# Side-chain edits in a minibinder against a Bifidobacterium single-stranded DNA-binding protein

The target was a Bifidobacterium single-stranded DNA-binding protein, from a family that protects exposed DNA.

Target sequence: MKNTVWLHGTLAQDPRYAGAGAMRVATLSVSVPYPDGQEREPVPVQARARHCDYLQREQPLKGDEIMLRGRVGRSQNGESVVIASAIALHPSTEQRRES

Starting 74-residue minibinder: MEFDEEDAKKYRFYGEFNPDEVFEAVSKYVSKKSRKIVKKVLKKLKKKGKSKKIIVAVVWKLFIKLIKIERKNQ

The two are predicted to dock like this:
Amino acid sequence: MKNTVWLHGTLAQDPRYAGAGAMRVATLSVSVPYPDGQEREPVPVQARARHCDYLQREQPLKGDEIMLRGRVGRSQNGESVVIASAIALHPSTEQRRES
Amino acid sequence: MEFDEEDAKKYRFYGEFNPDEVFEAVSKYVSKKSRKIVKKVLKKLKKKGKSKKIIVAVVWKLFIKLIKIERKNQ
């Protein structure tokens, strides 16, 4: 598929991590700031395998800025989700990222 | 607008980002006026020979600021 999705915004909640080995996944919710000011549901995003590892290493938190490129896919319960293929993070509150 | 290269270095990247693709993808979320502002910055950074990561970080941060400004003006 040549369909590419770009998202930018902030994490609406802390990432959730599940699975192990080849099936490991991070689940993100991305609040996109639209110019029209209308509130919309956060966009569900999955980061699989090595992208999950990246997120576990960087440990972003709710409120951190994120930009990503991905593709539309489906979660295990059939809902549409963006599958991230490239991720950029910038902590919005730098001190909160200390682990 | 002043762009802090040190702030741009705080961005963490995984995977490939092309500055032109980033610009085109996010420009649809802002007004034509804001797109022109960012386009001028993009061209200036390319002429200065800045790395792709720096260009992407600056462009992205600028779009975020402009989106926030546009939301306040609505």

The target site comprised a strand surface (W6, H8, E65 to R69, A86 to H90), helical residues H51, Y54 and E58, and a loop around P33. The binder's strand 1 initially paired with the backbone of target I87 and L89, while its helices 2 and 4 lay against the strand surface. All structures and effects on binding were computed, not measured. Each round edited the best design so far, the incumbent.

## 1. Y14D, W60I and I64T

For the Y14D/W60I/I64T variant, predicted binding strength grew. In strand 1, D14 kept the backbone pairing with target I87 and added a hydrogen bond to target H51. In helix 4, the smaller I60 touched only target M67, and T64 hydrogen-bonded to target H8. All three edits were carried forward, their separate contributions unresolved.

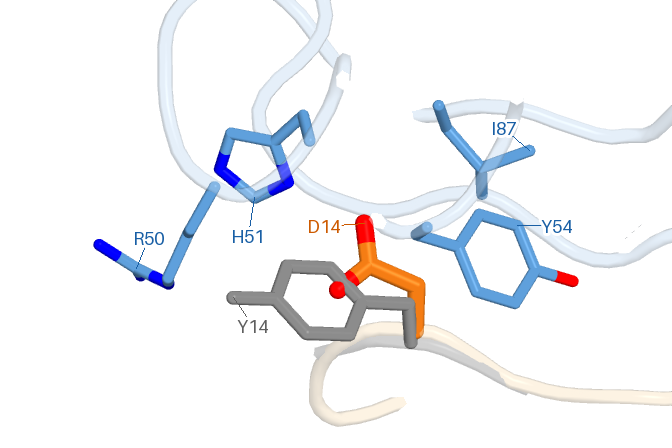
Y14D is shown with target R50, H51, Y54 and I87 in blue, the old side chain in gray and the new in orange. Here and below, any dashes link polar atoms that lie close in one sampled model; the text goes by what most predictions agree on, which may be fewer bonds.

## 2. R12K and Y29K

Per the model, R12K with Y29K probably boosted affinity. Strand residue K12 lost the salt bridge to target E58 but rested against target Y54, while K29 in helix 2 largely released target P35. Binder F17 gained contact with target M67 and L68, so the benefit may have been indirect. Both edits were kept.

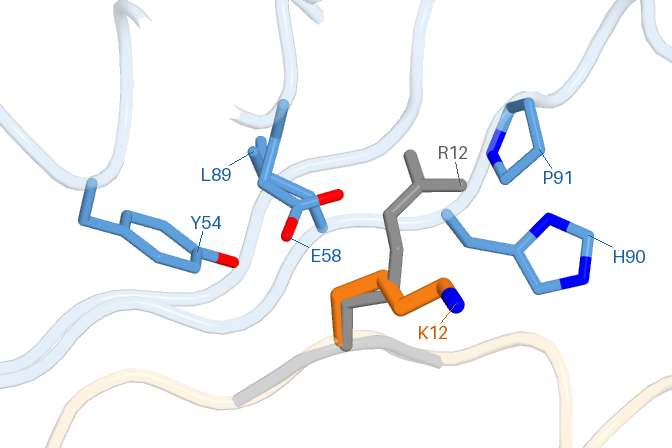
R12K is shown with target Y54, E58 and L89.

## 3. I67F

The binder bearing I67F was predicted to engage the target about as tightly as the incumbent. The ring extended this helix 4 contact from target P33 to Y34 and P35, but losses elsewhere, including binder T64's hydrogen bond, may have offset that. The incumbent stood.

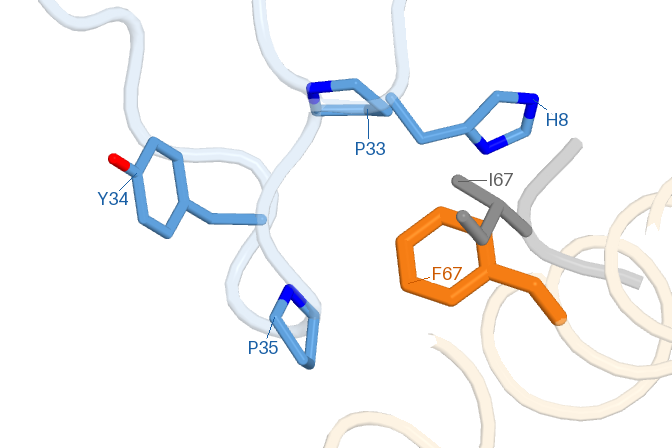
I67F is shown with target P33, Y34 and P35.

## 4. D14E and F17V

When D14E and F17V were applied, modelled binding weakened sharply. E14 still hydrogen-bonded to target H51. In the following loop, F17 had spanned target W6, M67, L68 and A86 to A88, whereas valine reached only W6, plausibly leaving a hydrophobic patch uncovered. Binder K12 also lost its pairing with target L89. Neither edit was kept.

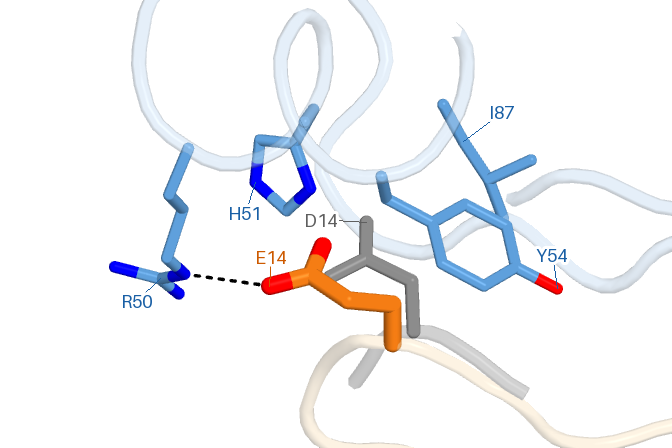
D14E is shown with target R50, H51, Y54 and I87.

## 5. Y11F, F17E and F63H

For the Y11F/F17E/F63H variant, predicted binding strength shrank greatly, and it was discarded. No reliable pose emerged. Loop residue Y11 had hydrogen-bonded to target E65, while F63 in helix 4 had only grazed target H8. Placing a charge at F17's hydrophobic contact was a likely, though unisolated, cause.

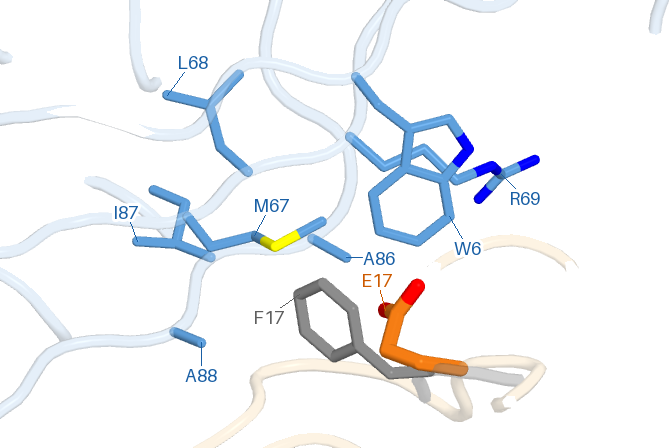
F17E is shown with target W6, M67 and A86 to A88.

## 6. K28Y and K29H

Per the model, K28Y with K29H probably lowered affinity, and both were dropped. These helix 2 positions had little or no target contact before or after. The cost may have arisen elsewhere, as binder V26 left target H8 and binder E70 left target P35.

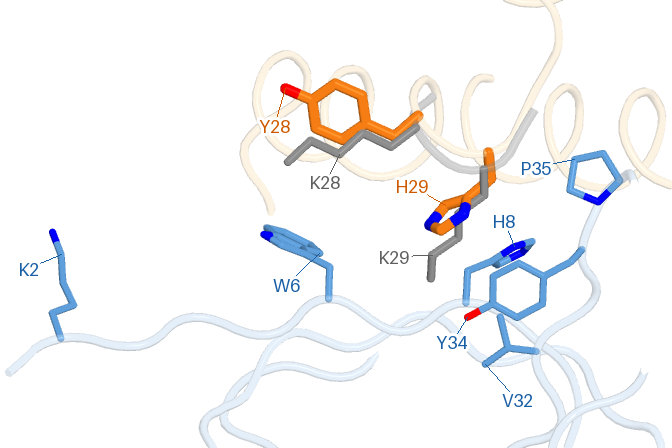
K28Y and K29H are shown with target H8, V32 and P35.

## 7. D7S and V22F

The binder bearing D7S and V22F was predicted to engage the target far less tightly than the incumbent, which stayed. In helix 1, serine forfeited D7's hydrogen bonds to target H90. In helix 2, F22 reached target M67 as well as W6, but binder V26 lost target H8 and M67, suggesting crowding.

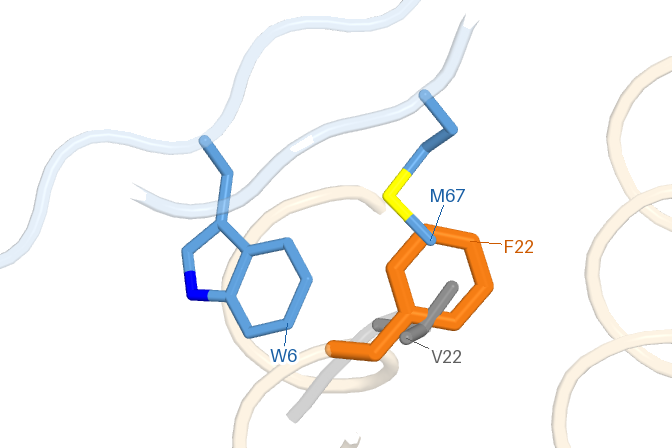
V22F is shown with target W6 and M67.

## 8. K10R and I67V

With K10R and I67V applied, computed binding weakened. K10 in helix 1 had rested on target H90, which arginine merely brushed, and the shorter V67 no longer reached target P33. Either loss could have mattered, and neither edit was retained.

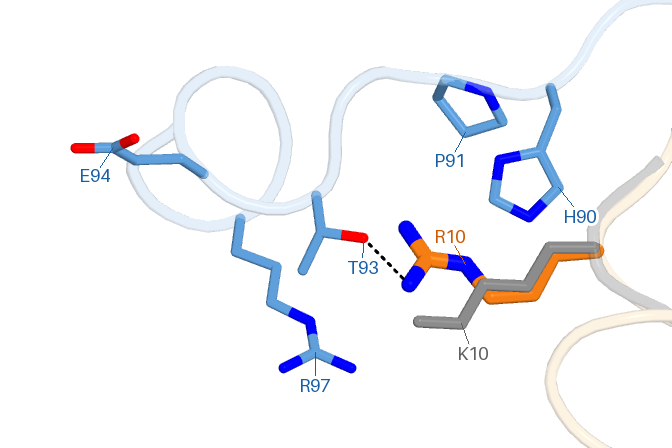
K10R is shown with target H90, P91 and T93.

## 9. K12R

For the K12R variant, predicted binding strength held about level. Arginine preserved the backbone hydrogen bonds to target Y54 and L89 and still lay against the acidic target E58. Either long, basic side chain seemed to suit this spot, and K12 remained.

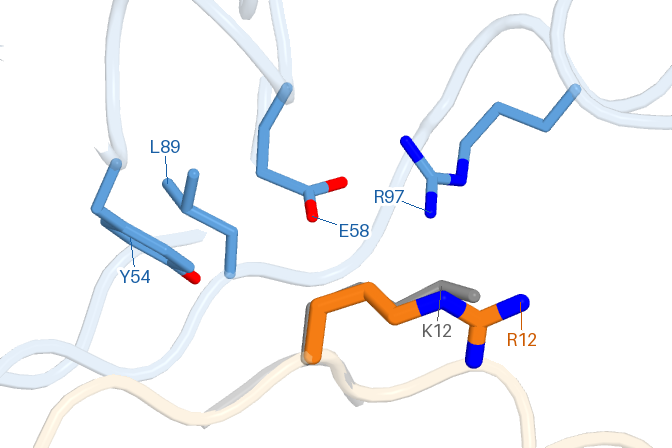
K12R is shown with target Y54, E58 and L89.

## 10. V26L

Per the model, V26L probably boosted affinity. This helix 2 residue touched target H8 and M67 both before and after, so no new partner explained the gain. The longer leucine may have filled the same space more snugly. It joined the incumbent.

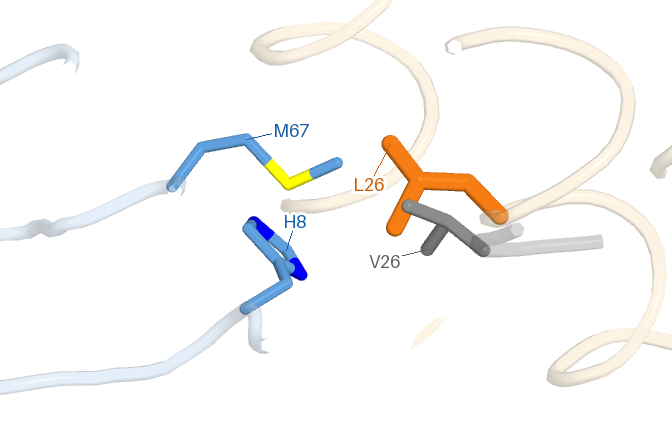
V26L is shown with target H8 and M67.

## 11. K10N, I60H and K61M

The binder bearing K10N, I60H and K61M was expected to engage the target less tightly than the incumbent. N10 lost target H90, and H60 set a polar ring against the hydrophobic target M67. In helix 4, uncharged M61 could not keep K61's salt bridge to target E65. All three were discarded.

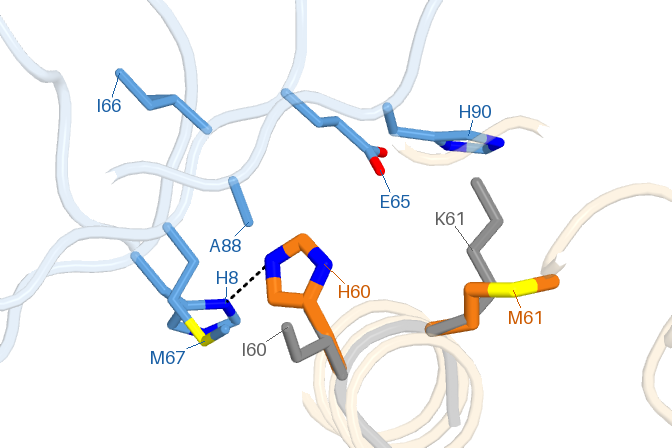
I60H and K61M are shown with target E65, M67 and H90.

## 12. F3V and I67F

When F3V and I67F were applied, predicted binding strengthened, and both were carried forward. F67 again covered target P33 to P35, while loop position 3 made no lasting target contact in either form. I67F alone had been neutral on an earlier incumbent, so F3V or the changed background may have mattered; the contacts did not settle this.

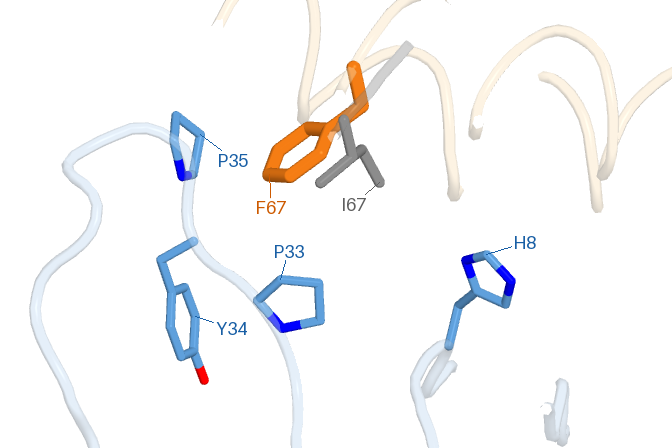
I67F is shown with target H8 and P33 to P35.

## 13. E16Y and T64H

For the E16Y/T64H variant, modelled binding strength shrank, and the incumbent stood. Loop residue Y16 kept the backbone hydrogen bond to target R69, and H64 settled against target H8 and E65, which threonine had only skimmed. Binder K61 lost target H90, but the contacts otherwise explained little.

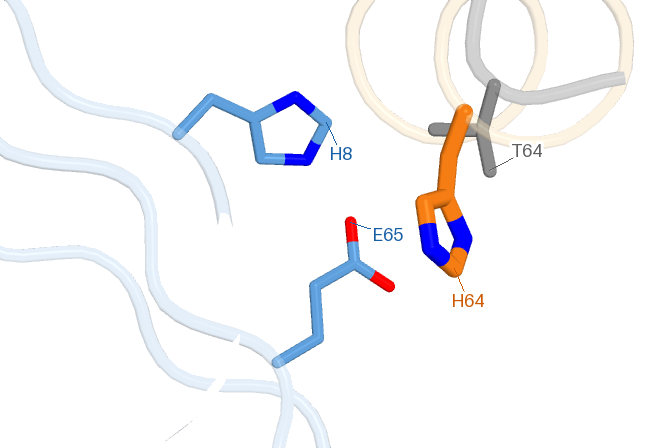
T64H is shown with target H8 and E65.

## 14. D14Y and I60W

Per the model, D14Y with I60W probably lowered affinity greatly, and neither reversion was kept. Y14 gave up the hydrogen bond to target H51. W60 touched the same target residues as isoleucine, yet binder L26 lost target M67, possibly displaced by the bulk. Contacts with target H90 also thinned.

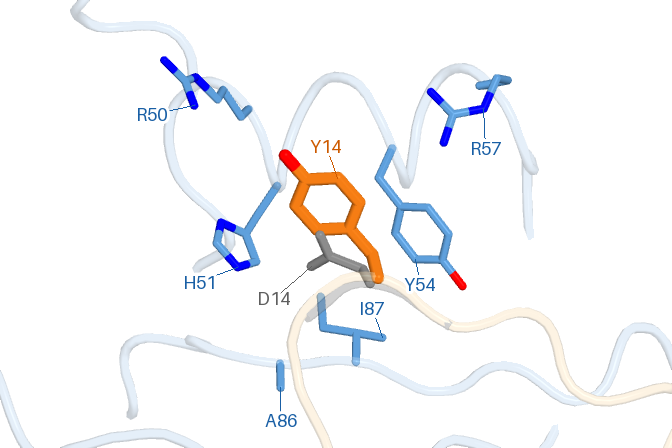
D14Y is shown with target R50, H51, Y54 and I87.

## 15. F17K

The binder bearing F17K was predicted to engage the target far less tightly than the incumbent, and it could not be placed reliably. This lone edit isolated position 17. As with valine and glutamate, lysine presumably could not replace a broad nonpolar ring over target W6, M67 and A86 to A88. F17 stayed.

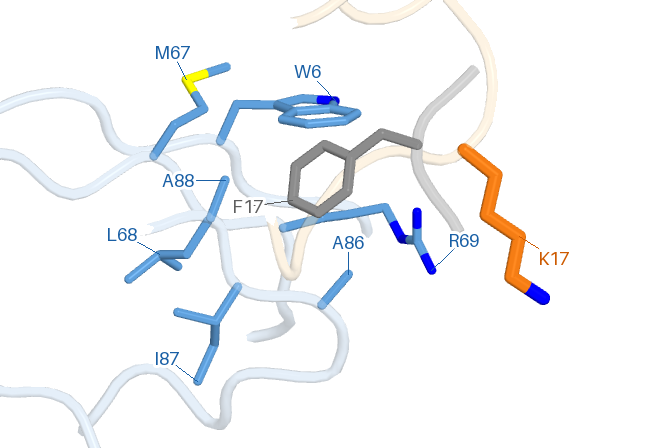
F17K, laid onto the earlier design's pose, is shown with target W6, M67 and A86 to A88.

## 16. Y11F and A25T

With Y11F and A25T applied, predicted binding persisted essentially unchanged. F11 lost the hydrogen bond to target E65 but met target A88, and binder T64 bonded to E65 instead, perhaps compensating. In helix 2, T25 lay on target W6 as alanine had. Neither edit was adopted.

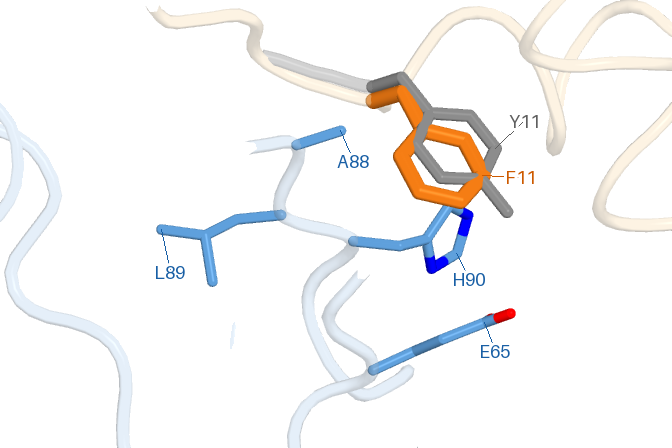
Y11F is shown with target E65, A88, L89 and H90.

## 17. K12R

For the K12R variant of this later incumbent, computed binding strength again held steady. Arginine kept the backbone hydrogen bonds and now formed a salt bridge with target E58, without evident benefit. K12 was retained.

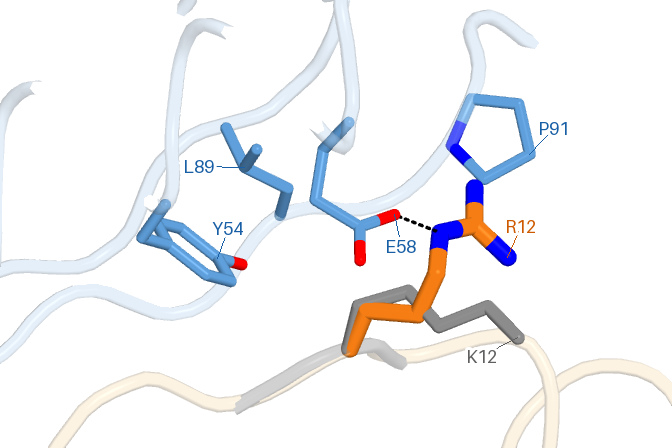
K12R is shown with target Y54, E58, L89 and P91.

## 18. L26Y and I60F

Per the model, L26Y with I60F probably lowered affinity steeply, and both were rejected. Y26 hydrogen-bonded to the backbone of target L7 and H8 but left target M67, while F60 shifted from target H8 to W6. Binder Y11, D14 and K61 lost contacts, suggesting that the larger rings disturbed the wider fit.

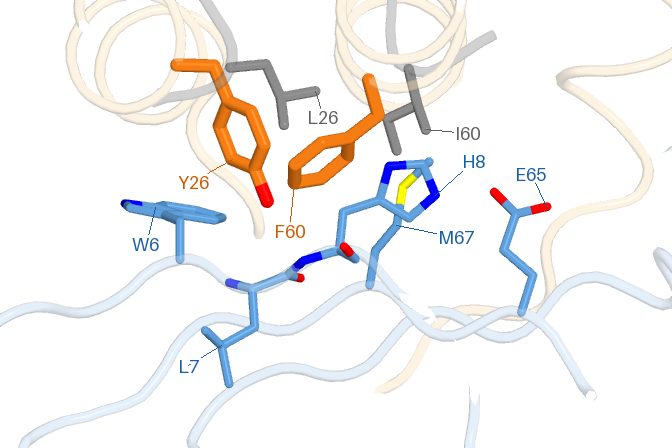
L26Y and I60F are shown with target W6, L7, H8 and M67.

## Final design

The best design came from round 12 and was predicted to bind far better than the start. It carried F3V, R12K, Y14D, V26L, Y29K, W60I, I64T and I67F.

Final sequence: MEVDEEDAKKYKFDGEFNPDEVFEALSKKVSKKSRKIVKKVLKKLKKKGKSKKIIVAVVIKLFTKLFKIERKNQ

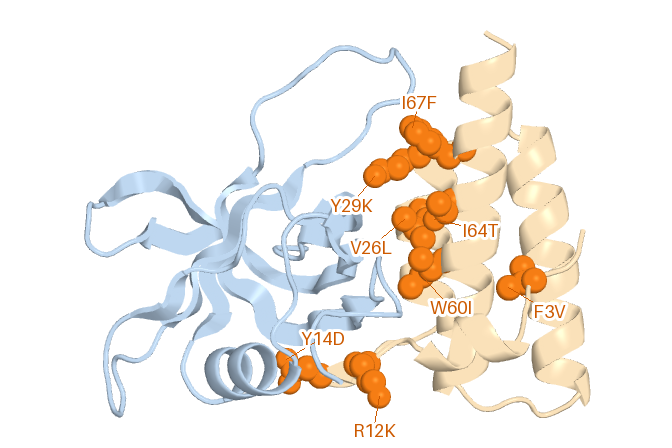
The final complex is shown with the target in pale blue, the binder in pale orange and side chains that differ from the start as orange spheres.

## What the predictions favored

The predictions favored a binder strand paired with target I87 and L89, with lysine or arginine at position 12 and aspartate at 14, facing target H51. The clearest requirement was phenylalanine at binder position 17, over the hydrophobic patch around target W6, M67 and A88.

Against target H8 and M67, the favored binder residues were medium-sized and aliphatic, L26 and I60. The best design also placed D7 and K10 at target H90, K61 opposite target E65, and F67 on the target's P33 loop, although support for these, as for D14 and I60, came from combined edits.

The predictions disfavored variants with a small or charged residue at binder position 17, or with aromatic bulk at 22, 26 or 60, even when those rings made new contacts.